A lone tryptophan, set in a loop beside a proline, marks the site considered here on a DUF493 domain-containing protein from unclassified Flavobacteriaceae. The binder is a nanobody, numbered sequentially along its chain. Every structure and binding outcome described is computed rather than measured.

Target sequence, possibly one domain of the protein: MSLNANNDEFYSRFHEQLKKSQSWPGKYMFKFILKSNHTDINKLKDFFKKFKKKISIRSSSKENYISITITVSLISSQDVILTYKKVSKIKGIIMI

Starting nanobody: EVQLVESGGGLVQTGGSLRLSCTASGSISSFDAMGWYRQVPGTQYELVAGIISSGNILYEDSVKGRFTISRDNAKNTLYLQMNSLKPEDTGMYYCAGYRRDSDYASWGQGTQVTVSS

Modelled complex:
């Protein structure tokens, strides 16, 4: 039971930081790190599929990890929180 | 549940103007953020203009200086005034927003804007 409360508290604090860190509405740069895996990359891209965005992909040294940057214009910091909640279900994803 | 309904779309010549309206079934003041998206079917949604309760506004670069977003809480309506319309502004325009107490964006059904050359 406390795990759900801890998750909610984390997102609440993150949301408050997000409101302070930039203007809204605005462009937001999502940064993700994944192990090299085409399937997980496609899952991540599918979350943003319907929205106009800029995507940049870089491999890490030794090709074990991929860094993905997705820039999207959003009306609200809530869009970011909802996106992170959905994306966090991808196993092994690191969100920066 | 709050429904958003767009109106004011239509066919207009290049250089013309349209004003889109978005009416909420509940109080529009309960939305912390609202905006207009556009899409040609089969393509990606593009945020055209957004406004938050503090009054901050964003415009897509291609519409800046031509489009104006505004909220009128007394009339319970979000507006998009579109001037100097171009064929590339053609698309389905959607009103969307986040209520203060909701984890989901509310979306309207859309209103078609067609700009002829």
């Amino acid at each position: 039971m406390s795990l759900n409360a801890n998750n909610d508290e984390f997102y609440s604090r993150f949301h408050e930081q997000l409101k302070k860190s930039q203007s809204w509405p605005g462009k937001y740069m999502f940064k993700f790190i994944l192990k090299s895996n085409h399937t997980d990359i496609n899952k991540l891209k599918d979350f943003f599929k319907k929205f106009k965005k800029k995507i940049s992909i870089r491999s890490s040294s030794k090709e074990n990890y991929i860094s993905i940057t997705i820039t999207v214009s959003l009306i609200s910091s809530q869009d970011v929180i909802l996106t992170y909640k959905k994306v966090s279900k991808i196993k092994g994803i690191i969100m920066i | 549940e709050v429904q958003l309904v767009e109106s004011g779309g239509g066919l207009v010549q290049t250089g013309g103007s349209l004003r889109l309206s978005c009416t909420a079934s509940g109080s529009i003041s309960s939305f912390d953020a609202m905006g207009w998206y556009r899409q040609v079917p089969g393509t990606q949604y593009e945020l055209v203009a957004g406004i938050i309760s503090s009054g901050n506004i964003l415009y897509e670069d291609s519409v800046k200086g031509r489009f104006t977003i505004s909220r009128d809480n007394a009339k319970n309506t979000l507006y998009l005034q579109m001037n100097s319309l171009k064929p590339e502004d053609t698309g389905m325009y959607y009103c969307a927003g986040y209520r203060r107490d909701s984890d989901y964006a509310s979306w309207g059904q859309g209103t078609q804007v067609t700009v002829s050359s």

Each variant is made from, and compared with, the best design so far, called the template. The starting nanobody has no reliably predicted pose, so its residues have no assignable contacts.

The first variant carries tyrosine in place of Ala33 in CDR1 and valine in place of Gly97 in CDR3. With this pair, the nanobody is predicted to bind worse. The pose remains uncertain, so contacts cannot explain the loss.

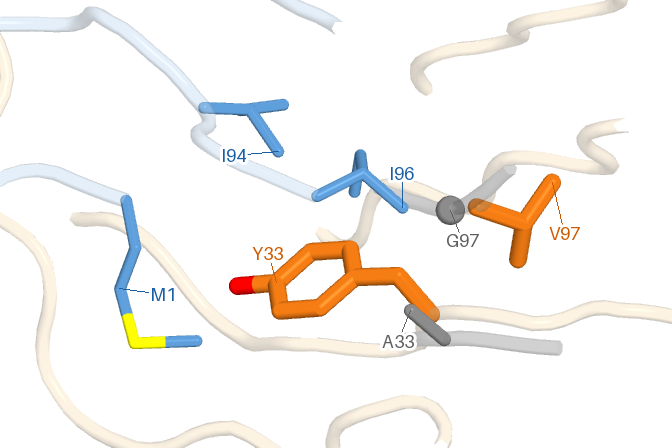
Replacements Ala33 to tyrosine and Gly97 to valine near target Met1, Ile94 and Ile96, with the old binder laid onto the new pose (old side chains gray, new ones orange, target residues blue). The close-ups each come from a single predicted structure, whose polar contacts are dashed; some don't hold up in repeat predictions, and the text doesn't count them.

Tyrosine in place of Ser102 enlarges a CDR3 side chain of the starting design. This variant's computed affinity probably stays level with the template's. The ring only grazes target Gln78, apparently too lightly to matter, and is not kept.

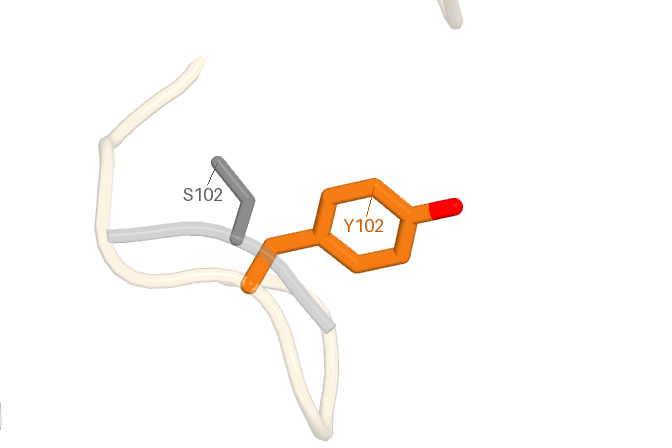
Tyrosine in place of Ser102, with no target residue near enough to draw.

Arginine in place of Ile52 in CDR2 comes together with glutamate in place of Asp103 in CDR3. The predicted effect on binding is an improvement, and both enter the template. Arg52 rests against target Trp24 and Pro25, while Glu103 forms a salt bridge with Lys85 on a target helix. Arginine's flat end suits ring surfaces and glutamate reaches farther than aspartate, but neither replacement can be credited alone.

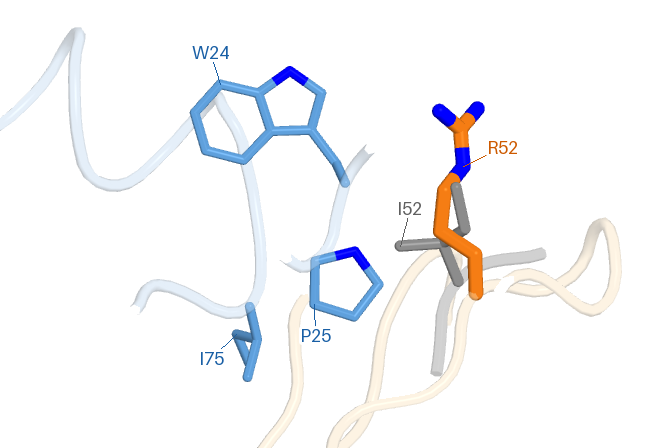
Arginine in place of Ile52, with target Trp24, Pro25 and Ile75.

Aspartate in place of Gly97 adds a charge where the glycine just brushes target Ile75. It leaves the modelled hold on the target far looser. No dependable pose remains, perhaps because a carboxylate is both crowded and poorly solvated beside isoleucine.

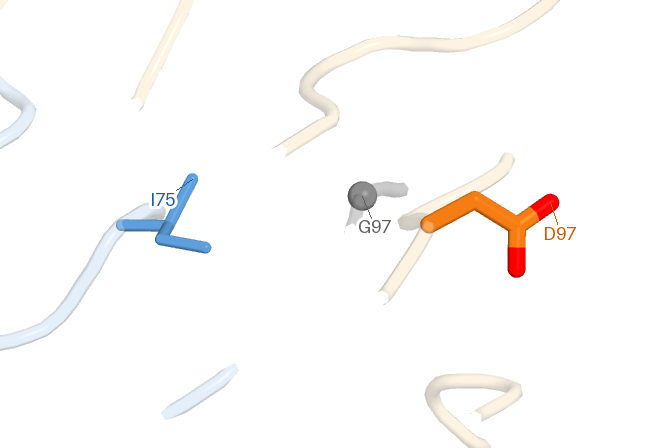
Aspartate in place of Gly97, with target Ile75.

Histidine in place of Ala33 extends a residue in slight contact with target Ile75 and Ser76. The nanobody ends up binding better in the prediction, and this variant becomes the template. His33 lies against both residues and target Trp24, which binder Arg52 no longer packs against. The ring plausibly fills space that a methyl group leaves open.

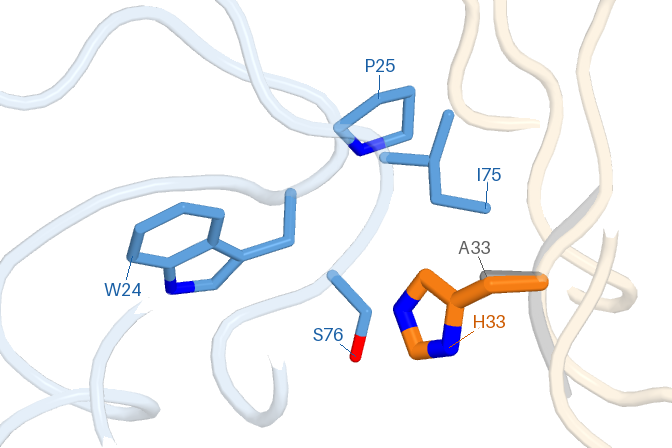
Histidine in place of Ala33, with target Trp24, Pro25, Ile75 and Ser76.

Isoleucine in place of Gly35 alters a CDR1 residue that also skims target Ile75. The variant's computed affinity probably sinks far below the template's. Its placement becomes uncertain, suggesting that there is no room here for a branched side chain, even a hydrophobic one.

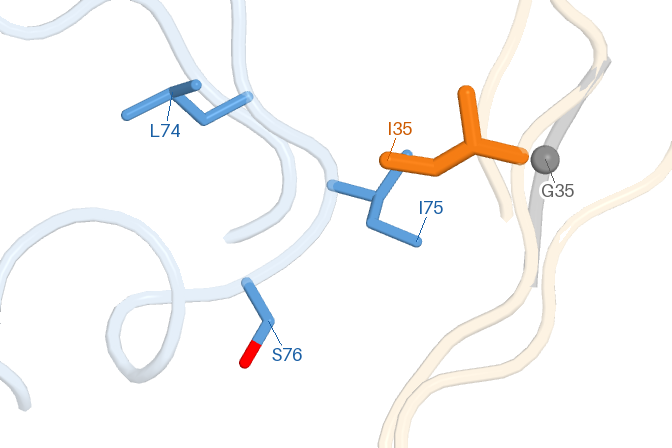
Isoleucine in place of Gly35, laid onto the template's pose, with target Leu74, Ile75 and Ser76.

Methionine in place of Gly50 in CDR2 is paired with leucine in place of Gly97. Both glycines lightly touch target Ile75, and Gly50 also meets target Pro25. The predicted effect is a large reduction in binding. The pose is no longer well defined, and crowding at either position could be responsible.

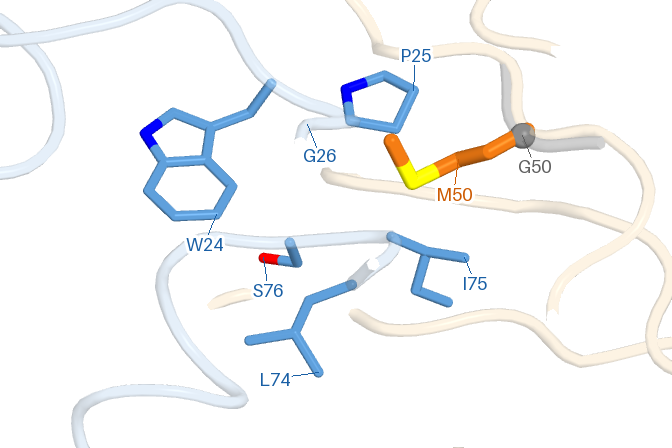
Methionine in place of Gly50, laid onto the template's pose, with target Trp24 to Gly26 and Leu74 to Ser76.

Isoleucine in place of Gly50, with no other change, adds bulk at the same light contact with target Pro25 and Ile75. This leaves the expected hold much looser. No reliable pose emerges, and the likely inference is that the absence of a side chain lets the target's loops approach closely.

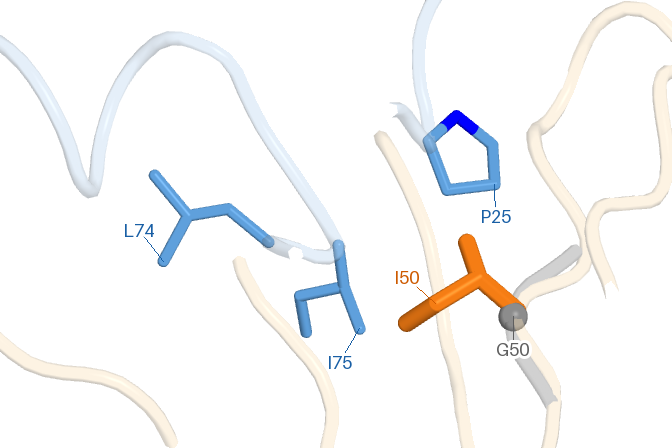
Isoleucine in place of Gly50, laid onto the template's pose, with target Pro25, Leu74 and Ile75.

Alanine in place of His33 is combined with histidine in place of Leu58 in CDR2. In the template, His33 covers target Trp24, Ile75 and Ser76, and Leu58 lies on target Pro25 and Gly26. The nanobody is predicted to bind about as well as before, so the template stands. His58 keeps the leucine's partners, Ala33 only grazes Ile75 and Ser76, and binder Glu60 loses its salt bridge to target Lys52. Binder Arg52 settles back onto Trp24 and Pro25, which may compensate.

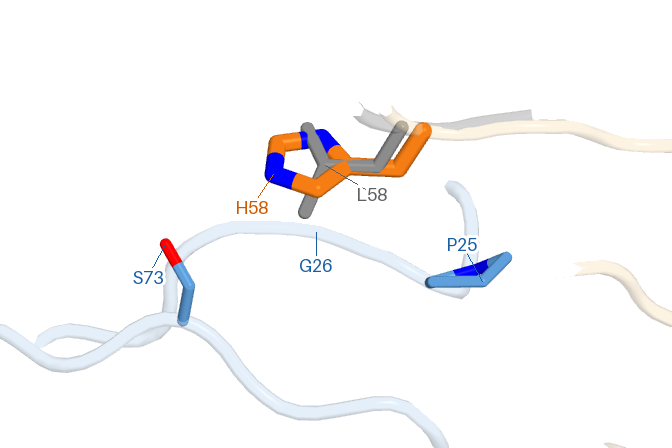
Histidine in place of Leu58, with target Pro25, Gly26 and Ser73.

Threonine in place of Leu58 shortens the side chain over target Pro25 and Gly26. This variant's modelled affinity probably falls below the template's. Thr58 stays against Pro25 and hydrogen bonds to its backbone but gives up Gly26, and the new bond seemingly does not repay the lost coverage.

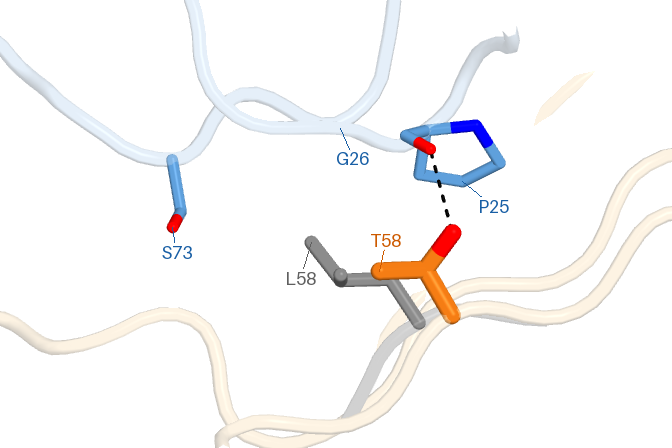
Threonine in place of Leu58, with target Pro25, Gly26 and Ser73.

Tryptophan in place of Tyr104 enlarges the CDR3 ring that sits against Leu82 on the target helix. The computed effect on binding is a reduction. Trp104 still meets Leu82, but the salt bridge from binder Glu103 to target Lys85 disappears, possibly because the larger ring shifts its neighbour.

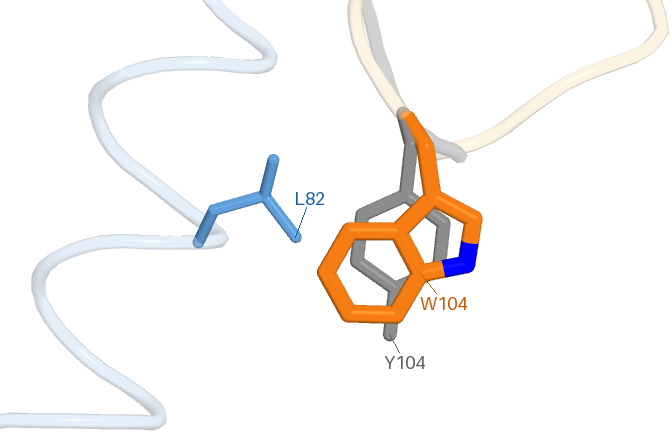
Tryptophan in place of Tyr104, with target Leu82.

Asparagine in place of Gly35 and aspartate in place of Tyr104 change both the faint contact with target Ile75 and the packing against target Leu82. Together they leave the predicted hold far looser. The nanobody can no longer be placed with confidence. Each replacement brings a strongly polar group toward a hydrophobic residue, and either could account for the loss.

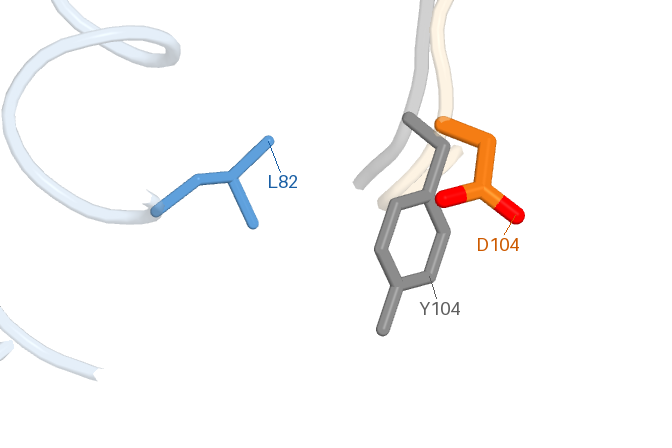
Aspartate in place of Tyr104, laid onto the template's pose, with target Leu82.

Tyrosine in place of Leu58 puts a large ring at the contact with target Pro25 and Gly26. The nanobody is expected to bind better, and the replacement joins the template. Tyr58 retains both partners and reaches Ser73 on a target strand, adding packing and a hydrogen bond. This reach appears to outweigh two losses: the salt bridge from binder Glu60 to target Lys52, and the packing of binder Tyr98 against target Ile75.

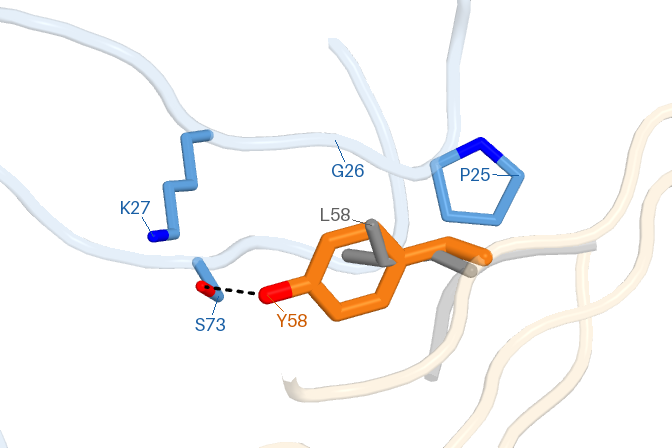
Tyrosine in place of Leu58, with target Pro25, Gly26, Lys27 and Ser73.

Leucine in place of Glu103 removes the charge from a residue whose backbone hydrogen bonds to target Gln78. The variant's predicted affinity probably drops below the template's. Leu103 lacks that bond and makes only glancing contact with target Gln78 and Leu82. It also cannot pair with target Lys85, which may add to the cost.

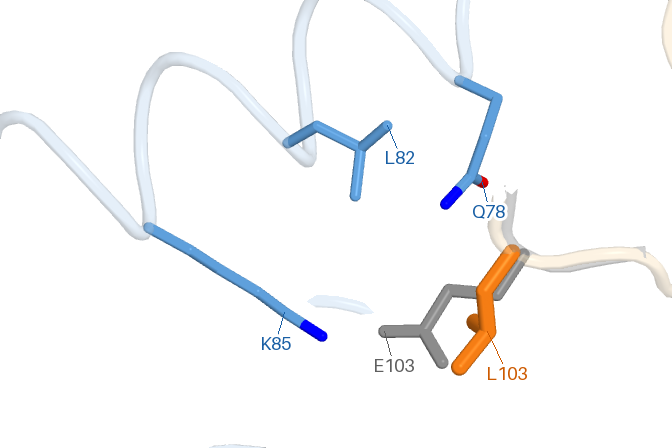
Leucine in place of Glu103, with target Gln78, Leu82 and Lys85.

Proline in place of Gly50 accompanies phenylalanine in place of Tyr98 in CDR3. Gly50 now brushes only target Pro25, while Tyr98 lies along target Ser76, Gln78 and Asp79 and hydrogen bonds to the aspartate. The modelled effect is a large reduction in binding, and no trustworthy pose is found. Phenylalanine lacks the bonding hydroxyl and proline may distort the backbone, but their contributions cannot be separated.

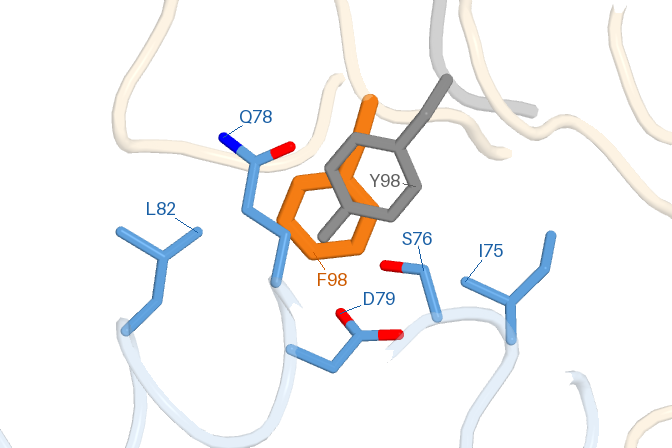
Phenylalanine in place of Tyr98, with target Ile75, Ser76, Gln78, Asp79 and Leu82.

Phenylalanine in place of Tyr104 takes the hydroxyl off the ring that meets target Leu82. It leaves the computed hold about as it was, and tyrosine is retained. Phe104 makes the same contact, implying that the ring matters more than its hydroxyl.

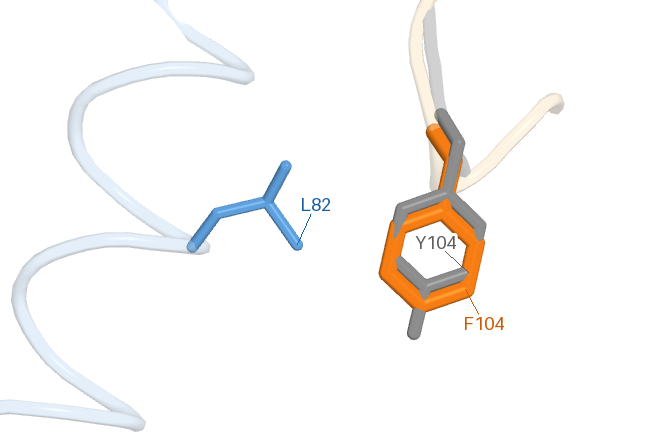
Phenylalanine in place of Tyr104, with target Leu82.

Arginine in place of Tyr104 exchanges that ring on target Leu82 for a flexible, charged chain. The nanobody ends up binding far worse in the prediction. Arg104 finds no lasting partner, and binder Glu103 loses its backbone hydrogen bond to target Gln78. A positive charge is presumably a poor match for a leucine with a lysine one helical turn away.

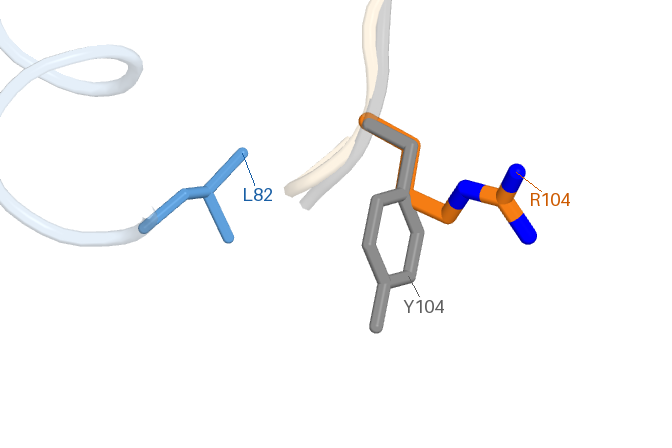
Arginine in place of Tyr104, with target Leu82.

Valine in place of Gly55 changes a CDR2 residue with no consistent target contact. This variant's predicted affinity probably rises above the template's, and the replacement is kept. Val55 has no consistent contact either, so the contacts do not explain the gain.

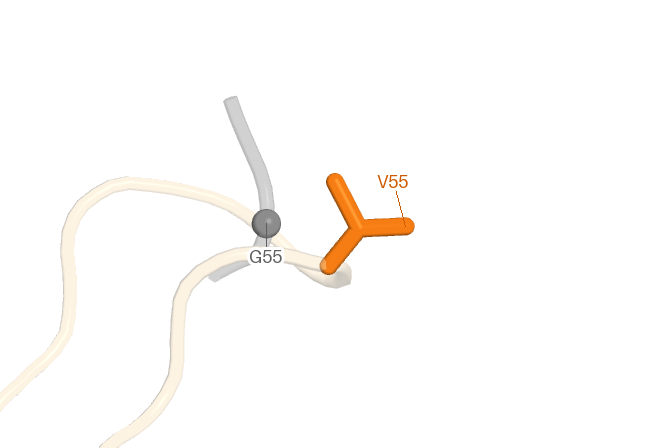
Valine in place of Gly55, with no target residue near enough to draw.

The best design overall carries His33, Arg52, Val55, Tyr58 and Glu103. It is predicted to bind far better than the starting nanobody, through a confidently modelled interface.

Final nanobody: EVQLVESGGGLVQTGGSLRLSCTASGSISSFDHMGWYRQVPGTQYELVAGIRSSVNIYYEDSVKGRFTISRDNAKNTLYLQMNSLKPEDTGMYYCAGYRRDSEYASWGQGTQVTVSS

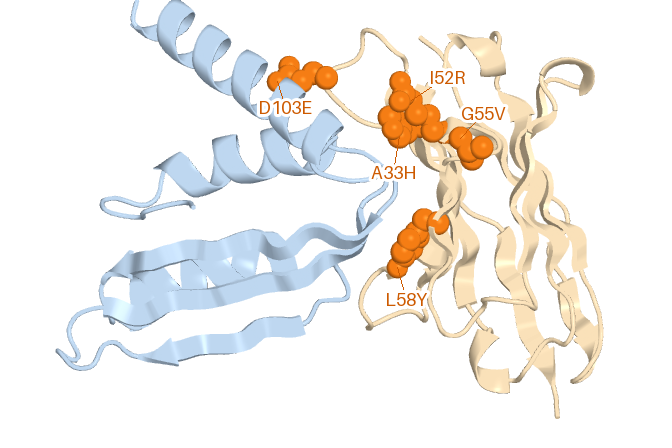
The final complex, with the target pale blue, the binder pale orange and the side chains that differ from the start as orange spheres.

The predictions favor a binder that lays rings over the target's loops and adjoining helix. His33 covers target Trp24, Ile75 and Ser76, Tyr58 spans target Pro25, Gly26 and Ser73, and Tyr98 hydrogen bonds to target Asp79. Target Leu82 is best met by tyrosine or phenylalanine at position 104, with glutamate at 103 engaging target Gln78 and Lys85. Arg52 and Val55 belong to the favored design without a clear contact role in its model.

The unvaried framework supplies the rest of the modelled interface. Binder Tyr37, Tyr45 and Trp107 gather around target Phe51, Leu47 lies against target Ser73 to Ile75, Gln44 and Tyr45 hydrogen bond to the target backbone, and Glu46 pairs with target Lys52.

The predictions disfavor threonine at binder position 58, leucine at 103, and a charged residue or larger ring at 104. They also favor keeping glycine at 35, 50 and 97, where every variant with an added side chain fares worse, most likely because target Ile75 needs the room.